User: The target is a putative zinc ribbon domain-containing protein from the Terrabacteria group.

Target sequence: MNICQSCGMPMENQELNGKNKDGSVNTEYCVYCYPNGEFNKPDETLEEMVETCVPFLVREGFTEEGAKKHLESTLKSLKRWV

Starting minibinder: SAARLRRLKAEMARHHAKVIRFIRRNAPPERIAELEVMALMMTVVMAMQMEADPGNAAAILRLFKRVSRAFLRNNGLDVEKFLRENPEDRD

Structure prediction before any mutation:
Amino acid sequence: MNICQSCGMPMENQELNGKNKDGSVNTEYCVYCYPNGEFNKPDETLEEMVETCVPFLVREGFTEEGAKKHLESTLKSLKRWV
Amino acid sequence: SAARLRRLKAEMARHHAKVIRFIRRNAPPERIAELEVMALMMTVVMAMQMEADPGNAAAILRLFKRVSRAFLRNNGLDVEKFLRENPEDRD
């Protein structure tokens, strides 16, 4: 199971994999985080990533606090953020 | 348009709900929480992409449905059963 080490999304299809600078498939990061050999938002902090995602979890029924806790626990152990 | 984007996002949300319901009914009990987390993150990330790239929202939705099926299959769930229960979600 390949989980994007930036955003936590499963990459169940190679279309979701990011690309290295030479065009080869990246197996650690997804296309939305790492499209062309570098992070789309290289200066983004974990806190900023969490904040961006919170509204989408709230739409799924989380409280704002619950969404933040869920995202922090899911993301903080991923390679990009350690 | 804003109306078109809203409709496509609603369809993604409905599809996500079908996937979550299917996981709850069909996955081994010890795996349900893990699978729900992964499915949620897939939906969140791809919904964000629809908002960031609204001109490609329909293609993103089609990809979302394909990768949702791959997710179920790769985790040992019966995709043919999913499609029988949700025939509108065939390619």
């Amino acid at each position: 199971m390949n989980i994007c080490q930036s955003c936590g999304m499963p990459m169940e299809n190679q279309e979701l994999n990011g690309k290295n600078k030479d065009g080869s498939v990246n197996t650690e990061y997804c296309v939305y985080c790492y499209p062309n050999g570098e992070f789309n938002k290289p200066d983004e902090t974990l806190e900023e990533m969490v904040e961006t995602c919170v509204p989408f979890l709230v739409r799924e029924g989380f409280t704002e606090e619950g969404a933040k806790k869920h995202l922090e626990s899911t993301l903080k152990s991923l390679k990009r953020w350690v | 348009s804003a109306a078109r984007l809203r409709r496509l996002k609603a369809e993604m949300a409905r599809h996500h709900a079908k996937v979550i319901r299917f996981i709850r009914r069909n996955a081994p009990p010890e795996r349900i929480a893990e699978l729900e987390v992964m499915a949620l993150m897939m939906t969140v990330v791809m919904a964000m992409q629809m908002e960031a790239d609204p001109g490609n929202a329909a293609a993103i939705l089609r990809l979302f449905k394909r990768v949702s099926r791959a997710f179920l299959r790769n985790n040992g769930l019966d995709v043919e059963k999913f499609l029988r229960e949700n025939p509108e979600d065939r390619d």

All structures and binding changes here are computational predictions, not laboratory measurements.

What does L63Q do in the binder's third helix?

Model: It is predicted to impair binding severely. L63 rests against target E15 and L16. Glutamine keeps the L16 contact and hydrogen-bonds to target N13 and E15, but binder M38 and V44 lose packing elsewhere, and the new bonds apparently do not compensate.

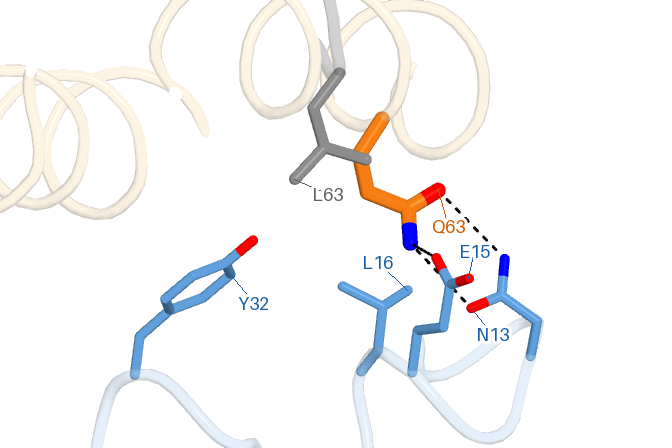
L63Q beside target N13, E15 and L16, with the old side chain gray, the new one orange and target residues blue. These views use one predicted model apiece and draw its polar contacts as dashes; the text follows the consensus of the predictions, so the two can differ.

User: What about V37S, in the second helix?

Model: Predicted binding is improved. Valine packs against target H70, whereas serine hydrogen-bonds to it, suggesting that a small polar partner suits this histidine. V37S joins the parent sequence.

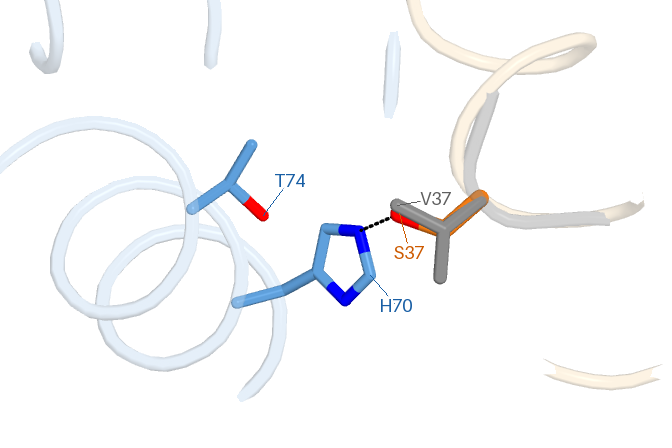
V37S with target H70 and T74.

User: And M48F with E51L, farther along that helix?

Model: The predicted effect is strongly negative. Both positions still touch target F56, but residue 48 trades target C53 for T52, and leucine cannot keep E51's salt bridge to target R59. Either mutation could be responsible.

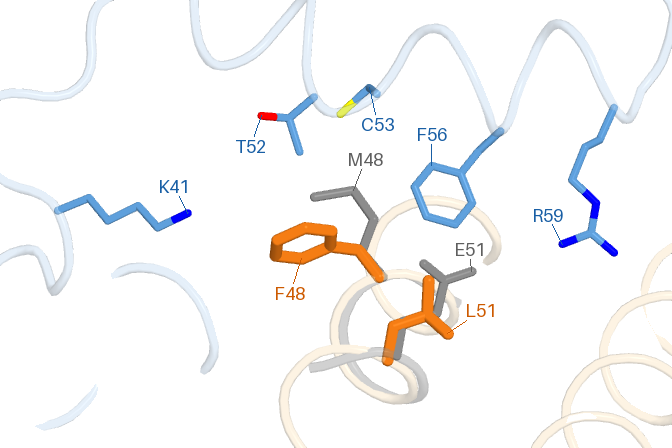
M48F and E51L with target T52, C53, F56 and R59.

User: How does F71Y fare in the third helix?

Model: It reduces predicted binding. The ring stays against target P10 and E12 but loses target M1, perhaps because the added hydroxyl fits poorly beside that nonpolar side chain.

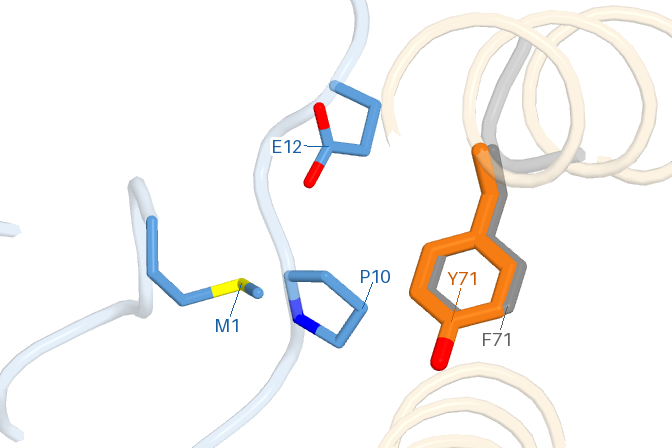
F71Y with target M1, P10 and E12.

User: What happens with Q49Y and E51Y in the second helix?

Model: Predicted binding falls sharply. In the parent sequence, Q49 meets target Y32, while E51 touches target F56 and pairs with R59. The mutant cannot be placed reliably on the target, so its contacts offer no explanation, although tyrosine lacks the charge for that salt bridge.

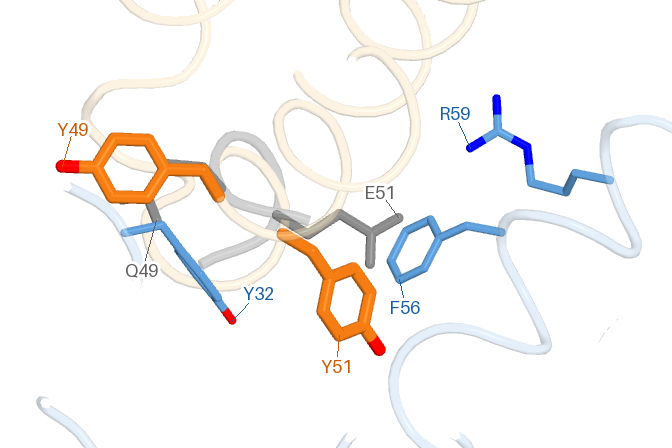
Q49Y and E51Y with target Y32, F56 and R59.

User: What does V67S do in the third helix?

Model: The predicted effect is positive. Valine sits against target N13 and L16, which serine only grazes, while binder M46 gains contact with target Y32. A smaller residue may let neighboring side chains settle better. V67S is carried forward.

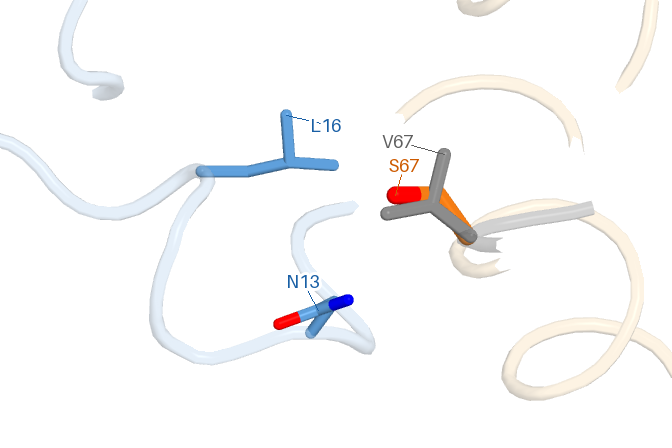
V67S with target N13 and L16.

User: And V45W, in the second helix?

Model: This mutation is predicted to impair binding. Valine nestles against target C7 and M9. Tryptophan keeps C7 and reaches target Y32, C33, M49 and C53, but loses M9, and binder M46 separates from target M9 and Y32. The bulky ring may disrupt the surrounding fit.

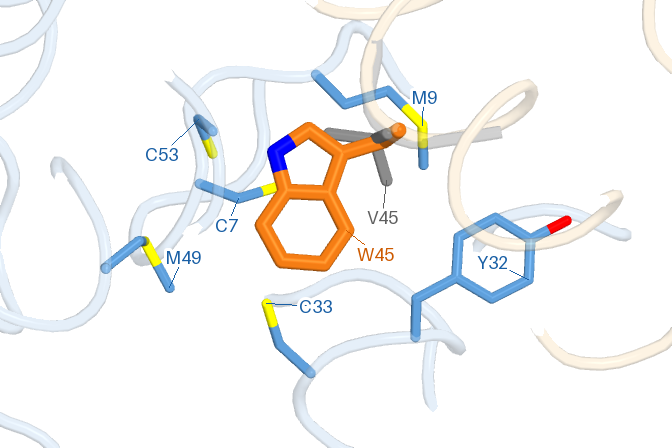
V45W with target C7, M9, Y32, C33, M49 and C53.

User: What about M48I, a turn away?

Model: Predicted binding is essentially unchanged. Isoleucine gives up methionine's contact with target T52 but retains C53 and F56, which seems sufficient. The parent sequence keeps M48.

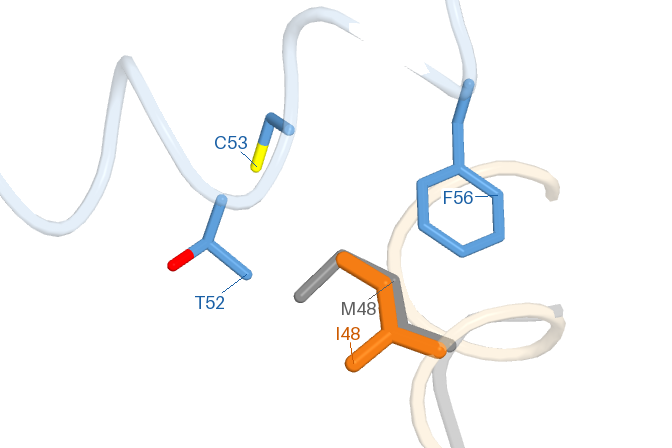
M48I with target T52, C53 and F56.

User: And A47V next door?

Model: The predicted effect is neutral, so A47 stays. Both side chains lie against target F56, and valine's extra bulk finds no new partner.

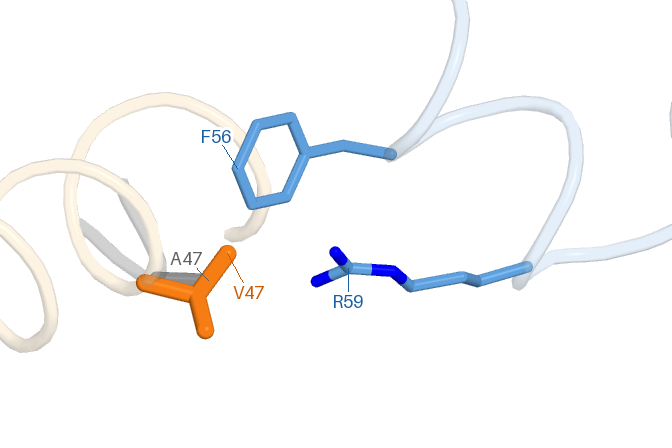
A47V with target F56 and R59.

User: How does M41K fare in the same helix?

Model: Predicted binding is greatly reduced. Methionine makes a hydrophobic contact with target L71, whereas lysine touches target G8 and hydrogen-bonds to T74. Binder M46 also loses target M9. Placing a charge in this nonpolar spot probably costs more than the hydrogen bond returns.

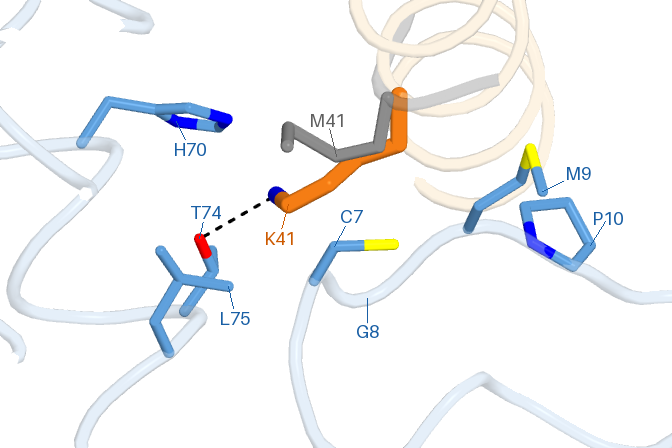
M41K with target G8, M9, H70 and T74.

User: What does V45L do?

Model: Its predicted effect is negative. Leucine still contacts target C7 and M9, but binder S37 loses its hydrogen bond to target H70, and binder M38 and V44 lose target I3 and C53, respectively. Together with V45W, this suggests limited room at position 45.

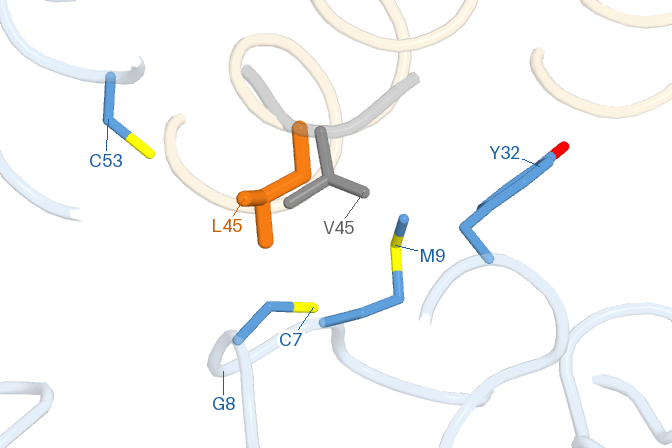
V45L with target C7, M9 and C53.

User: What about M12R in the first helix with M38L in the second?

Model: The pair is predicted to improve binding. M12 has no lasting target contact, while arginine forms a salt bridge with target E60. L38 preserves methionine's packing against target M1, I3 and P10. Binder L40 gains target H70, though binder M46 loses target M9 and L16. The salt bridge may help, but neither mutation is assessed alone. Both enter the parent sequence.

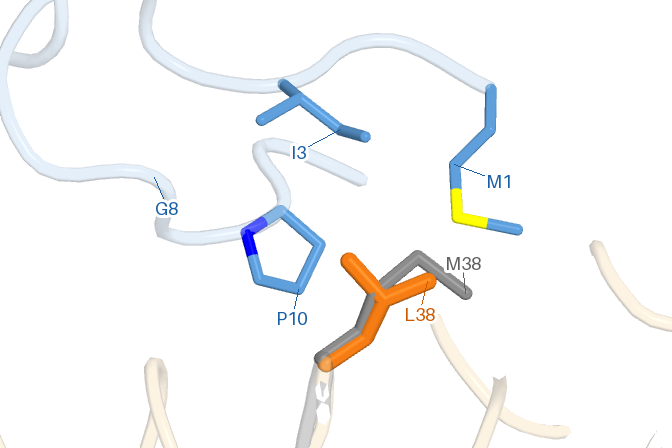
M38L with target M1, I3 and P10.

User: And R31Y with T43G, in the second helix?

Model: Predicted binding stays about the same, and neither is kept. R31 and T43 only brush target M1 and E60, respectively, and their replacements make no stable contact. Binder M41 loses target G8, apparently at little cost.

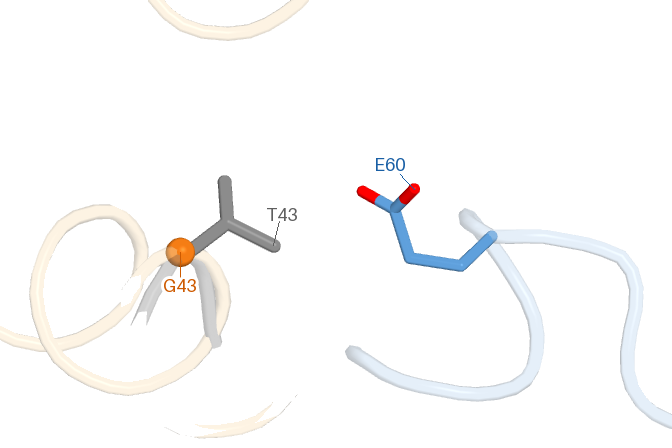
T43G with target E60.

User: How does L63K fare in the third helix?

Model: It leaves predicted binding much as it was, so L63 stays. Like leucine, lysine lies against target E15 and L16. Its long hydrocarbon stem may stand in for leucine better than glutamine does.

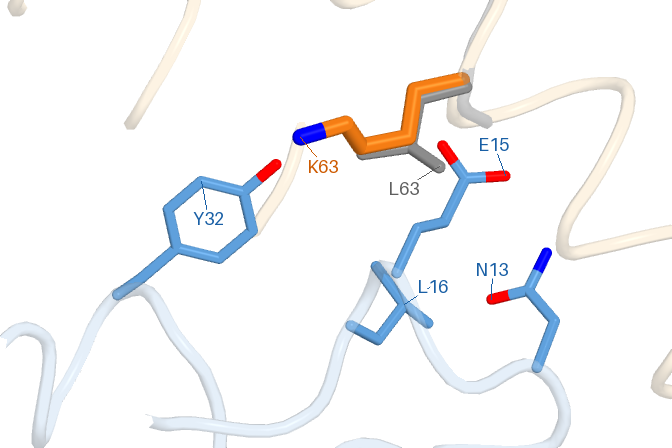
L63K with target N13, E15 and L16.

User: What about N75W, farther along that helix?

Model: There is little predicted effect. Asparagine skims target M1 and E12, and tryptophan skims only E12, suggesting a peripheral position. Binder A70 gains target N13, while binder N74 loses its hydrogen bond to the target E12 backbone. N75 is retained.

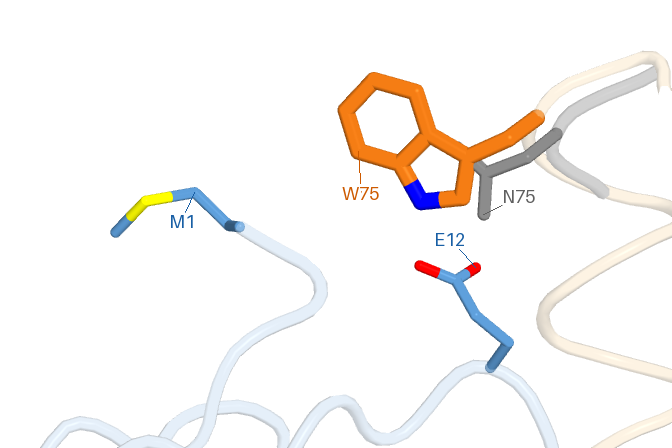
N75W with target M1 and E12.

User: And A70N nearby?

Model: Predicted binding is about level. Asparagine keeps alanine's contact with target E12 and hydrogen-bonds to its backbone, but binder N74 loses its own backbone bond and packing there. Binder M46 and L63 gain contacts as M42 loses target M9. These exchanges may cancel out, and A70 stays.

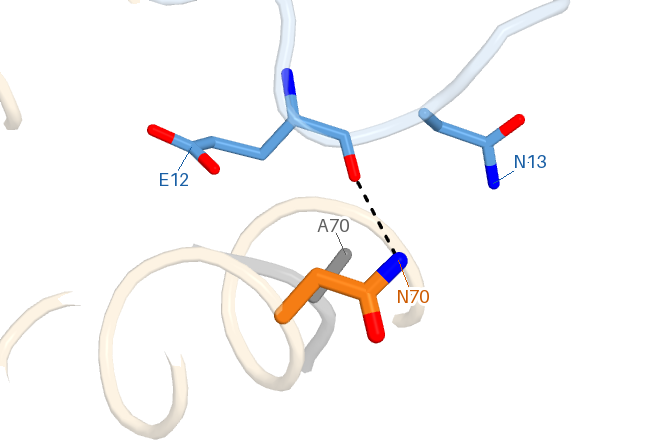
A70N with target E12 and N13.

User: Which sequence comes out best overall?

Model: The mutant carrying M12R, V37S, M38L and V67S. Its predicted binding is much better than the starting design's, and its interface is modelled with confidence.

Final sequence: SAARLRRLKAERARHHAKVIRFIRRNAPPERIAELESLALMMTVVMAMQMEADPGNAAAILRLFKRSSRAFLRNNGLDVEKFLRENPEDRD

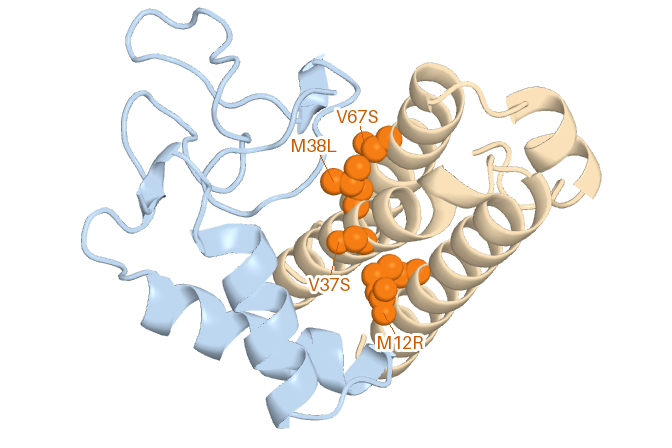
The final complex, with the target pale blue, the binder pale orange and the side chains changed by M12R, V37S, M38L and V67S as orange spheres.

User: What does this target want from a binder?

Model: The predictions favor a largely hydrophobic second helix. Binder L38, M42 and V45 cover the target's N-terminal loop, while L40, M41, V44, A47 and M48 meet the target helices bearing C53, F56, L57 and L71. Binder M46 and Q49 touch target Y32. Position 45 prefers compact valine, whereas 47 tolerates valine and 48 isoleucine.

Around that core, the favored design has serines at 37 and 67, hydrogen-bonded to target H70 and N13 in the final model, and salt bridges from binder R12, E51 and R66 to target E60, R59 and E15. On the third helix, leucine or lysine suits position 63 against target E15 and L16, and phenylalanine suits 71 against target P10 and E12.

The predictions argue against larger residues at 45, lysine at 41, glutamine at 63 and tyrosine at 71. Keeping E51 also looks prudent, although both mutants that replace it carry another mutation. New hydrogen bonds or extra contacts are no guarantee of better predicted binding when existing packing is lost.